# Mutating an antibody Fv against dTDP-4-dehydrorhamnose 3,5-epimerase

The target was dTDP-4-dehydrorhamnose 3,5-epimerase from Cytophagales: MKKLDSFPGGAFLFESHHFEDERGIFLKVFNTDNSFLNDYTVRQINYVTSVEKHTLRGLHYQRDTNAESKIFRVISGAAQVAFVDVRTDSPTYLQASTVVLDNPKRAVAIPRGFATGYLTLTAHTVMLYLADNDYNVGAEAGLLWNDPKLNINWQIKNPILSEKDKGWSIVSN

The starting Fv, numbered sequentially along each chain: VH: EVQLQESGAELMKPGASVKISCKATGYIITEYYTEWIKQRPGHSLEWIGEIFLKFDEIYYNEKVKGKVTFTADASSNTAYMQLSSLTSEDSAVYYCARDKRTIDYWGQGTTLTVSS VL: DIELTQSPATLSVTPGDSVSLSCRASQSVYYNLHWYQQKSHESPRLLIKYVSSLESGIPSRFSGSGSGTDFTLSINSVETEDFGVYFCQQPENKTLTFGGGTKLDIK

Predicted complex (target, then binder):
């Protein structure tokens, strides 16, 4: 495992162990042995497909003790992942970062206390993500994807979103 | 720094075609949407459509389908709108504008007059 | 297409007056509502984005409010440079639409 980049608030991009021969690629999606993920307790593994390119999901987080750390990996296709620090005591509070995942050998690890989302850049994009806490509908919260205070530099302006994701409140009025 | 420079005023006869240019300075035109907007004298702004070549996206307002064609040339950093089969209804000021999150910069406008 | 209805069509005021301009959408546009100013013989200029966020360089006497379908642009103490036409605009459903405009005239 090799750390490739770091982002404000503690998120980081990494390359997983992989081996390639004439048959294809072997990829360690997750491991704890000799890994900076050795303390990560997997509670969920989610497989998400998006039929259309430019599908946007997020921004989502869970409140307080239900907060979750996530690891995103694009298995097929490409996505621009965004993450925003929502820890009110953090020196990086409301700072947003993005990273493009277009290679299944790479993943982004995002700490607890971040709102997360992604924009697909190809049709039939497959995202796999891990979470270290359980889903709790009562703790679910979100940020508006295009909130001007977050100033996220999304690659396109009219993504496909659910009604729920269009309806999150803005941070400023 | 950021500027959009449109081609000059055009006086045209009915049935002709015209091509309006929009040269971008201070940014790479293929990295943004270029919006085209019509304004007839005393009327509101009417969206014609948009082009974003990074993802091969071209969208036309259904009201102008078959009337307009958008192109862009990355080497000259210029977007184009061609209007065909001109009528007096096409007499207006035509704006190009930059968009990615909001329409933040506008060209100076191109006045098209179609006299019958 | 989402229709935007602006009212009043014309508003005549004396400099120093405070005014409110209305924009109503035919269906919810959430917070995706922007305001532009067009002075005589000029291109439009972005004033307010996402209902209430002032564009850089816009005087603080301008403000915006609302959500969903009902939106308001307010000008506290109108100045002579503020006369012109004001348009609301929305980008939802891949079709950009503008309101009909409100002309702010000197009384």
């Amino acid at each position: 495992m090799k750390k490739l980049d770091s982002f404000p608030g503690g998120a980081f991009l990494f390359e997983s162990h992989h081996f390639e021969d004439e048959r294809g690629i072997f990829l360690k999606v997750f491991n704890t042995d000799n890994s900076f993920l050795n303390d990560y307790t997997v509670r969920q593994i989610n497989y998400v497909t998006s039929v259309e390119k430019h599908t946007l999901r997020g921004l989502h987080y869970q409140r307080d003790t239900n907060a979750e750390s996530k690891i995103f990996r694009v298995i097929s296709g490409a996505a621009q992942v965004a993450f925003v620090d929502v820890r009110t005591d953090s020196p990086t509070y409301l700072q947003a970062s993005t990273v493009v995942l277009d290679n299944p050998k790479r993943a982004v690890a995002i700490p607890r206390g971040f709102a997360t989302g992604y924009l697909t850049l190809t049709a039939h994009t497959v995202m796999l993500y891990l979470a270290d806490n359980d889903y709790n509908v009562g703790a679910e919260a979100g940020l508006l994807w295009n909130d001007p205070k977050l100033n996220i530099n999304w690659q396109i302006k009219n993504p496909i979103l659910s009604e729920k994701d269009k309806g999150w409140s803005i941070v400023s009025n | 720094e950021v500027q959009l420079q449109e081609s000059g005023a055009e006086l045209m006869k009915p049935g002709a075609s015209v091509k309006i240019s929009c040269k971008a300075t201070g940014y790479i035109i293929t990295e943004y949407y270029t919006e085209w907007i019509k304004q007839r004298p005393g009327h509101s702004l009417e969206w014609i459509g948009e082009i974003f070549l990074k993802f091969d996206e071209i969208y036309y307002n259904e009201k102008v389908k078959g009337k307009v064609t958008f192109t862009a040339d990355a080497s000259s950093n210029t977007a184009y709108m061609q209007l065909s089969s001109l009528t007096s209804e096409d007499s207006a000021v035509y704006y190009c504008a930059r968009d990615k999150r909001t329409i933040d910069y506008w060209g100076q406008g191109t006045t098209l007059t179609v006299s019958s | 297409d989402i229709e935007l209805t602006q009212s009043p069509a014309t508003l005549s005021v004396t400099p120093g007056d405070s005014v409110s301009l209305s924009c109503r959408a035919s269906q919810s546009v959430y917070y995706n509502l922007h305001w532009y100013q067009q002075k005589s013989h000029e291109s439009p200029r972005l004033l307010i984005k996402y209902v209430s966020s002032l564009e850089s360089g816009i005087p603080s006497r301008f403000s915006g409010s609302g959500s969903g379908t009902d939106f308001t642009l307010s000008i506290n103490s109108v100045e002579t440079e503020d006369f012109g036409v004001y348009f609301c605009q929305q980008p939802e459903n891949k079709t950009l639409t503008f309101g009909g405009g409100t002309k702010l005239d000197i009384k």

All structures and binding effects described here came from computer prediction, not from laboratory measurement.

## Heavy E35Q and light S52W

Heavy Glu35 formed a salt bridge with target Lys157, while light Ser52 grazed target Ile170. With both mutations, predicted recognition deteriorated sharply, and the antibody could not be placed reliably. Losing the charge beside the lysine was a plausible cause, though the bulky tryptophan may also have interfered.

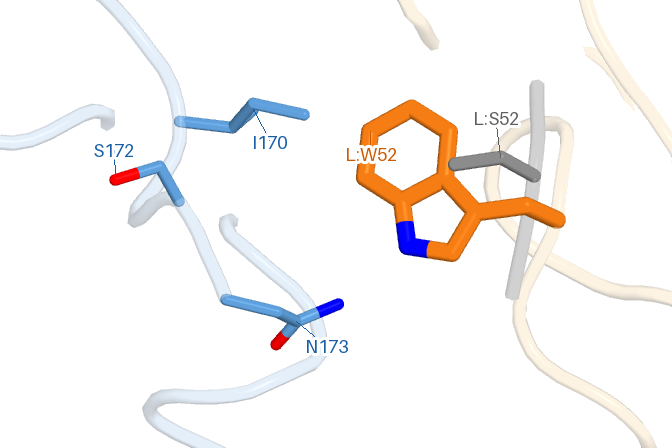
Light S52W near target Ile170, Ser172 and Asn173, with the old side chain gray, the new one orange and the target blue. Only one of the repeated predictions is pictured each time, with dashes for its possible hydrogen bonds; the text follows the consensus of the predictions, so the two can differ.

## Heavy D99Y

Heavy Asp99 lay against target Lys157 and formed another salt bridge to it. This variant was expected to bind far more weakly than the parent sequence, still the starting design. No dependable binding geometry emerged, suggesting that a large neutral ring could not replace the compact acid.

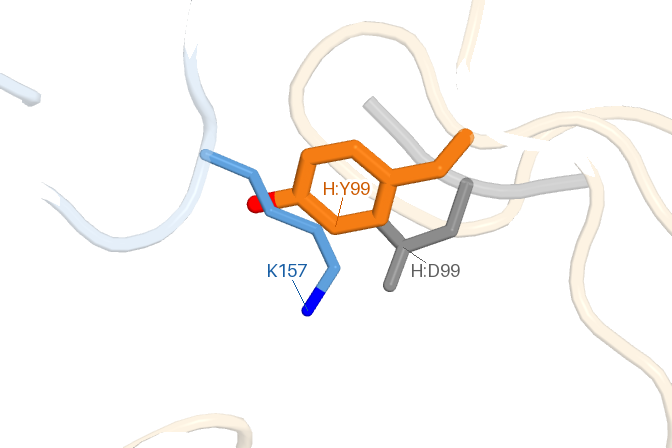
Heavy D99Y beside target Lys157.

## Heavy E35Y, K54I and D99V

Heavy Glu35 and Asp99 both paired with target Lys157, and heavy Lys54 brushed target Gln155. Computed affinity came out far behind the parent's. The complex was again uncertain, probably because the target lysine had lost acidic partners.

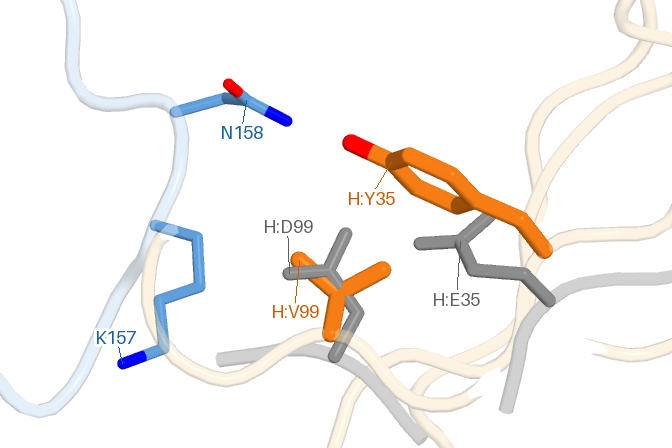
Heavy E35Y and D99V near target Lys157 and Asn158.

## Heavy R101Q and light S53G

Heavy Arg101 hydrogen-bonded to target Asn151, and light Ser53 rested on target Pro148. Once both were mutated, modelled recognition improved, and this variant became the parent sequence.

Heavy Gln101 bonded to the backbone of target Ile156, and heavy Lys100 gained a backbone-to-backbone bond with target Lys157. Light Gly53 hardly reached the proline, while heavy Phe52 lost its packing and light Glu92 its salt bridge. The backbone bonds may have outweighed these losses, but neither mutation was tested alone.

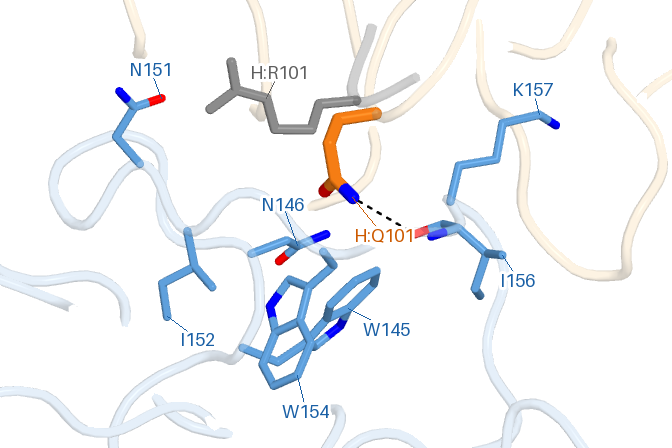
Heavy R101Q among target residues including Asn151, Trp154, Ile156 and Lys157.

## Heavy E57D and light Y31N

Heavy Glu57 made a salt bridge with target Lys53 and a hydrogen bond to target His54. Light Tyr31 leaned on target Leu144 and Ile170. The variant was predicted to bind more tightly and was carried forward.

Heavy Asp57 kept the salt bridge, while light Asn31 only skimmed target Leu144 and Asn146. Heavy Phe55 now met target Leu121, and light Pro91 met target Lys157. The smaller side chains perhaps let neighbouring residues settle closer.

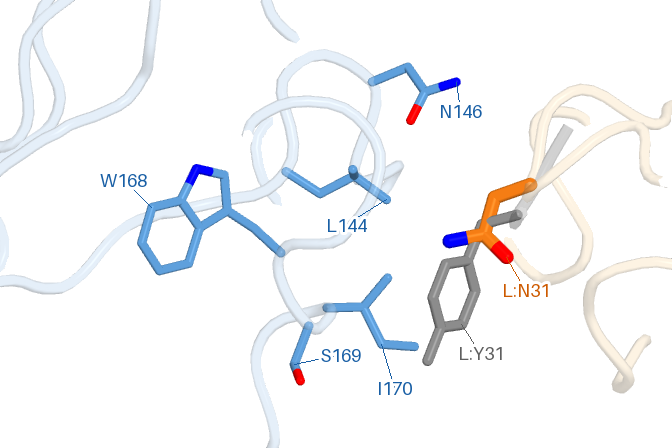
Light Y31N near target Leu144, Asn146, Trp168, Ser169 and Ile170.

## Heavy Y33P

Heavy Tyr33 lay across target Ile156 and Lys157. Predicted affinity fell far behind the parent's, with no trustworthy placement of the antibody. Proline removed a broad aromatic surface and may also have distorted the loop.

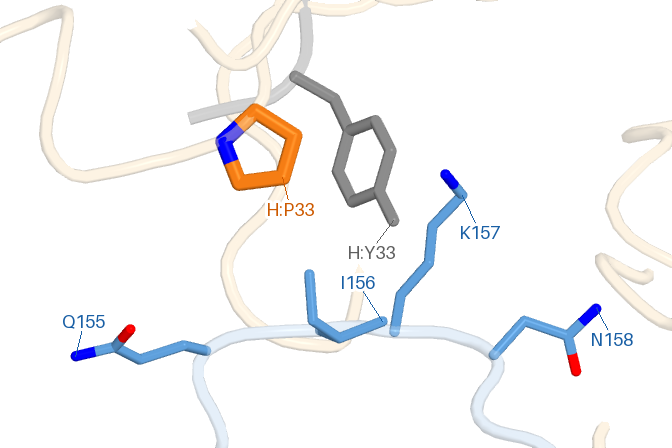
Heavy Y33P beside target Gln155, Ile156, Lys157 and Asn158.

## Heavy T102A

Heavy Thr102 had no lasting contact with the target. With alanine there, computed recognition improved, giving a new parent sequence.

The alanine made no steady contact either. However, heavy Gln101 gained a hydrogen bond to target Asn153, heavy Phe52 returned to target Ile156, and light Glu92 regained its salt bridge with target Lys166. The benefit seemed indirect, perhaps through a change in how the heavy CDR3 loop sat.

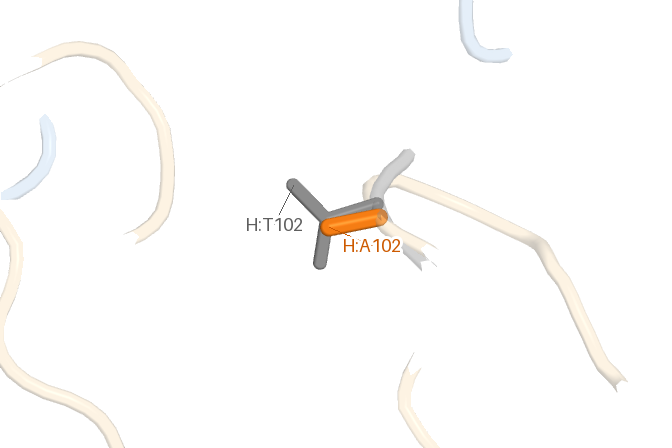
Heavy T102A, with no target residue close enough to draw.

## Light N31Y and G53A

Light Asn31 now rested on target Leu144, and light Gly53 grazed target Pro148. The variant was expected to bind more weakly than its parent.

Light Tyr31 added packing with target Ile170, and light Ala53 with the proline. Yet heavy Gln101 lost its bonds to target Asn153 and the Trp154 backbone, and light Lys49 lost its bond to target Asn151. Extra local packing apparently came at the expense of polar contacts elsewhere.

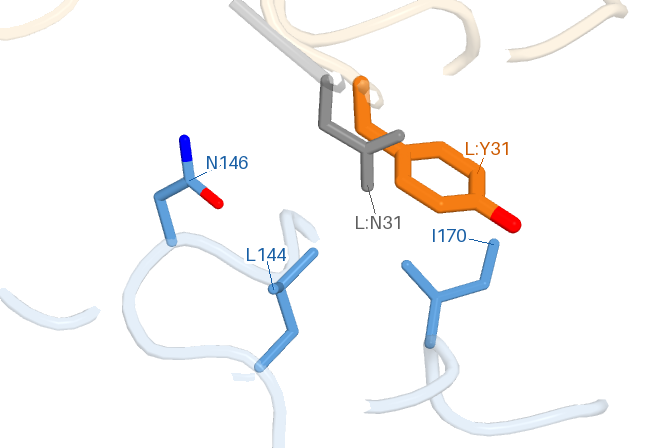
Light N31Y near target Leu144, Asn146 and Ile170.

## Heavy Y33H

Heavy Tyr33 still covered target Ile156 and Lys157. With histidine, modelled affinity came out far behind. The smaller ring touched the same residues, but heavy Gln101 lost its hydrogen bonds and light Pro91 left the target lysine. Together with the proline result, this suggested that tyrosine's size and shape supported the surrounding interface.

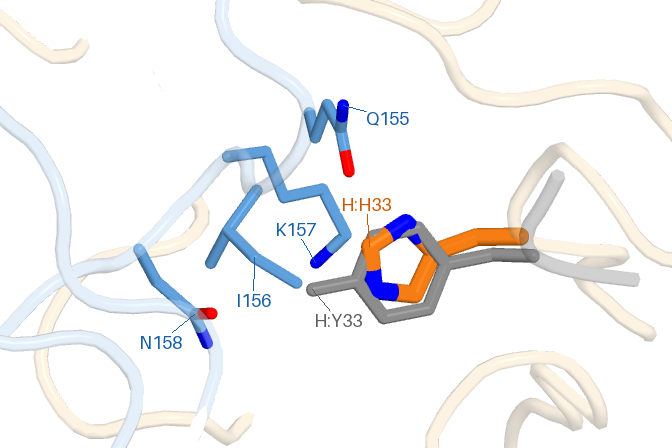
Heavy Y33H beside target Gln155, Ile156, Lys157 and Asn158.

## Heavy I29F

Heavy Ile29 made no consistent target contact. After mutation, predicted recognition continued essentially unaltered, so the parent was retained. Phenylalanine also stayed off the target. New light-chain hydrogen bonds to target Asn146 and Asn158 may have balanced those lost by heavy Phe55 and Gln101.

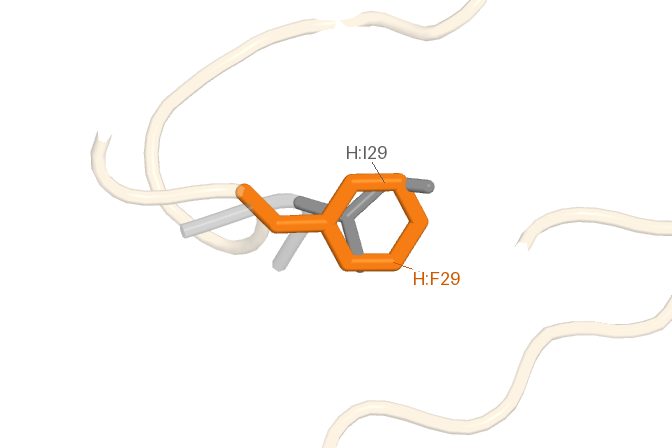
Heavy I29F, with no target residue within drawing range.

## Heavy I29F and light L54P

Neither heavy Ile29 nor light Leu54 engaged the target steadily. This variant was expected to bind about as tightly as the parent and was not kept. Both replacements remained out of contact. Light Pro91 and Asn93 gained backbone bonds to target Asn158, without evident benefit.

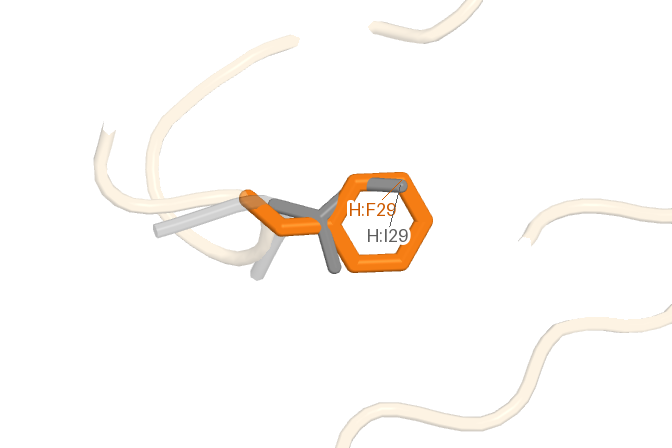
Heavy I29F in the double variant, with no target residue near enough to show.

## Light G53K and L96F

Light Gly53 brushed target Pro148, and light Leu96 sat against target Lys157. Computed affinity trailed the parent's by a wide margin.

The new side chains pressed on those same partners. Although bonds appeared elsewhere, heavy Gln101 and light Lys49 lost theirs. Added bulk at either position may have shifted the antibody.

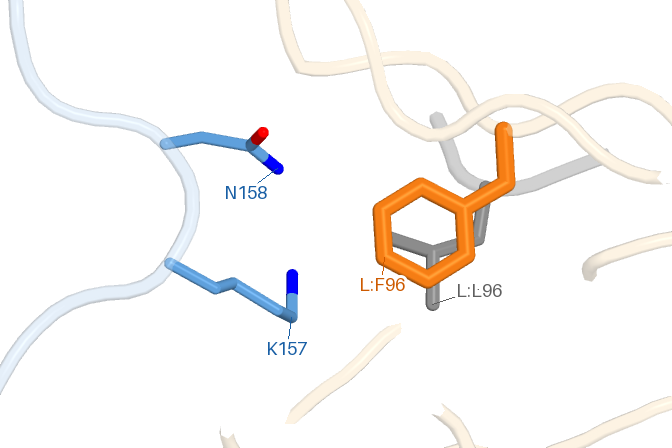
Light L96F beside target Lys157 and Asn158.

## Heavy F52L and light Y30H

Heavy Phe52 contacted target Ile156, while light Tyr30 hydrogen-bonded to target Glu163 and lay along target Lys166. With these mutations, modelled recognition deteriorated greatly.

Light His30 preserved both interactions, but heavy Leu52 scarcely reached the isoleucine, and heavy Gln101 again lost its bonds. Reduced hydrophobic contact was a likely contributor, although the histidine could not be cleared of blame.

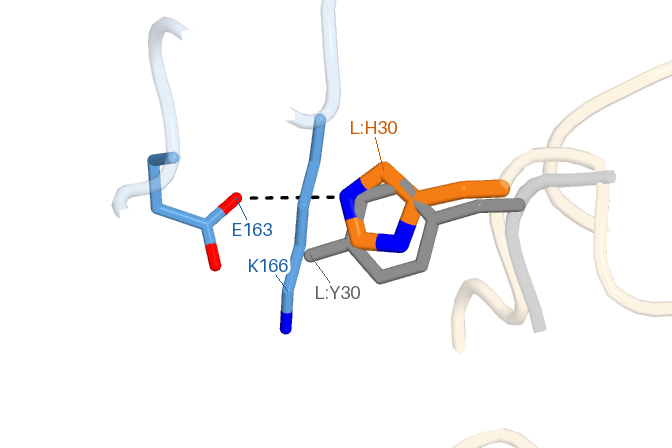
Light Y30H beside target Glu163 and Lys166.

## Light N32S, L54P and N93T

Light Asn32 lightly touched target Trp145, Asn146 and Lys157. Light Leu54 had no stable contact, and light Asn93 grazed target Asn158. The variant was predicted to bind more tightly and became the parent sequence.

Light Ser32 and Asn31 both hydrogen-bonded to target Asn146, and light Thr93 made a backbone bond to target Asn158. Light Pro54 stayed off the target and had seemed neutral alongside heavy I29F, so the two polar replacements offered the likelier explanation.

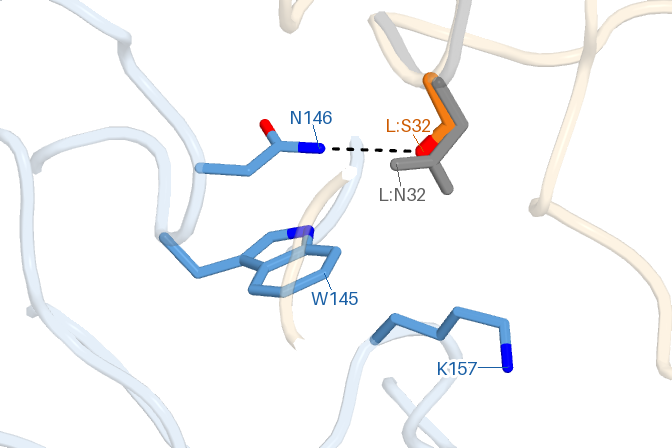
Light N32S near target Trp145, Asn146 and Lys157.

## Heavy F52V with light S32L and T93S

Heavy Phe52 rested on target Ile156, while light Ser32 and Thr93 bonded to target Asn146 and Asn158, respectively. Predicted affinity came out far behind.

Heavy Val52 lost contact, light Leu32 traded its hydrogen bond for packing against target Trp145, and light Ser93 merely brushed target Asn158. Light Pro91 and Leu96 also left target Lys157. Any of the mutations could have contributed.

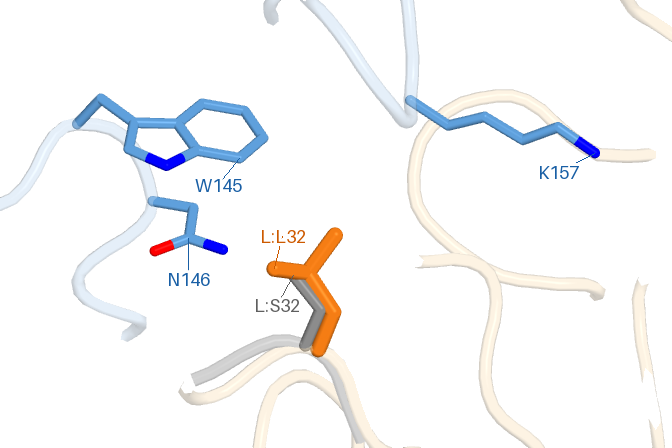
Light S32L near target Trp145, Asn146 and Lys157.

## Heavy D99Y with light S32R and T93V

Heavy Asp99 paired with target Lys157, and light Ser32 and Thr93 held target Asn146 and Asn158. With all three replaced, computed recognition deteriorated steeply.

Light Arg32 reached target Trp145, Asn158 and the Lys157 backbone, while light Val93 lost its bond. Heavy Tyr99 still touched the lysine, but the salt bridges from heavy positions 35 and 99 vanished. As with heavy D99Y alone, lost charge pairing probably mattered.

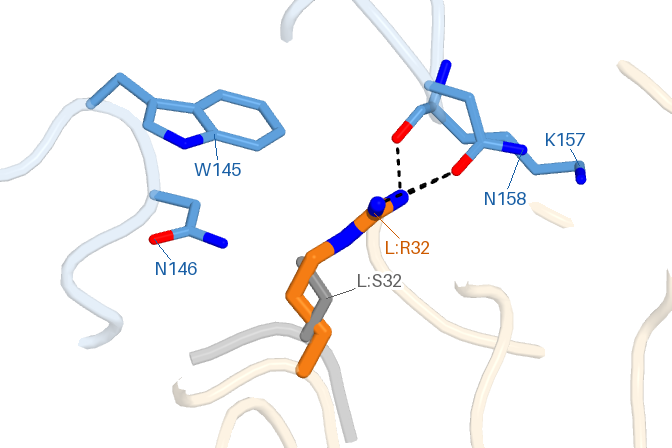
Light S32R near target Trp145, Asn146, Lys157 and Asn158.

## Heavy F55Y with light Y30I and Y50F

Heavy Phe55 nestled against target His54, Leu121 and Ile156, with a backbone bond to target Lys53. Light Tyr30 engaged target Glu163 and Lys166, and light Tyr50 covered target Asn146 and Pro148. The variant was expected to bind far more weakly than the parent.

All three positions kept their packing, and heavy Tyr55 added a bond to target Gln155. However, light Ile30 could not hydrogen-bond to target Glu163, and heavy Asp99 lost its salt bridge. These polar losses may have driven the decline, though no single mutation was isolated.

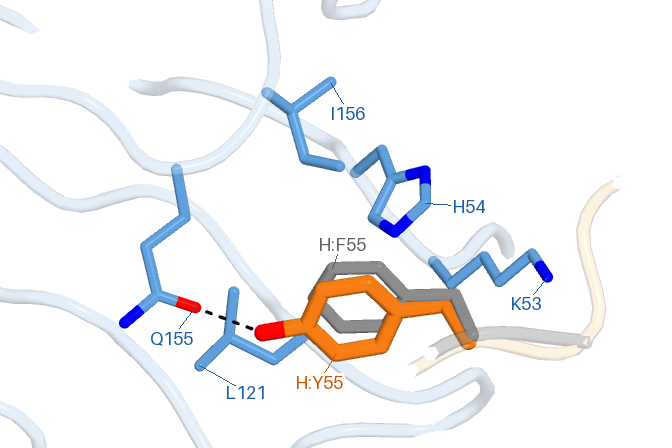
Heavy F55Y among target Lys53, His54, Leu121, Gln155 and Ile156.

## The resulting sequence

The best design carried heavy E57D, R101Q and T102A with light Y31N, N32S, S53G, L54P and N93T. Its interface was confidently modelled, and its predicted binding far surpassed the starting design's.

Its sequence: VH: EVQLQESGAELMKPGASVKISCKATGYIITEYYTEWIKQRPGHSLEWIGEIFLKFDDIYYNEKVKGKVTFTADASSNTAYMQLSSLTSEDSAVYYCARDKQAIDYWGQGTTLTVSS VL: DIELTQSPATLSVTPGDSVSLSCRASQSVYNSLHWYQQKSHESPRLLIKYVSGPESGIPSRFSGSGSGTDFTLSINSVETEDFGVYFCQQPETKTLTFGGGTKLDIK

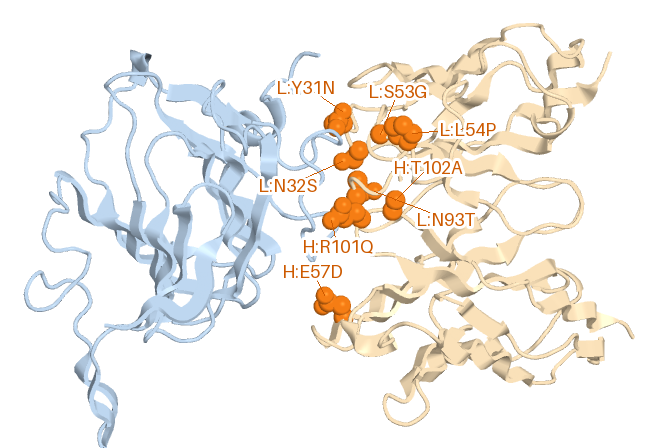
The whole final complex, with the target pale blue, the binder pale orange and mutated side chains as orange spheres.

## What this target wanted

The predictions favored surrounding target Lys157 with acids at heavy positions 35, 50 and 99, flanked by heavy Tyr33, light Pro91 and light Leu96. Every variant replacing heavy Tyr33, Glu35 or Asp99 fared far worse, while heavy Glu50 was never varied. Aromatic rings at heavy 52 and 55 suited the hydrophobic target Ile156.

Around that centre, the favored design used polar side chains: heavy Gln101 for target Asn153 and the Trp154 backbone, light Asn31 and Ser32 for target Asn146, and light Tyr30 for target Glu163. Heavy Asp57 and light Glu92 paired with target Lys53 and Lys166.

The predictions also favored small residues at heavy 102 and, less certainly, light 53. They argued against shrinking heavy Phe52 or adding bulk at light 31, 32, 53 or 96, though those changes were only tried in combination. New contacts did not appear to compensate for disturbing the residues around target Lys157.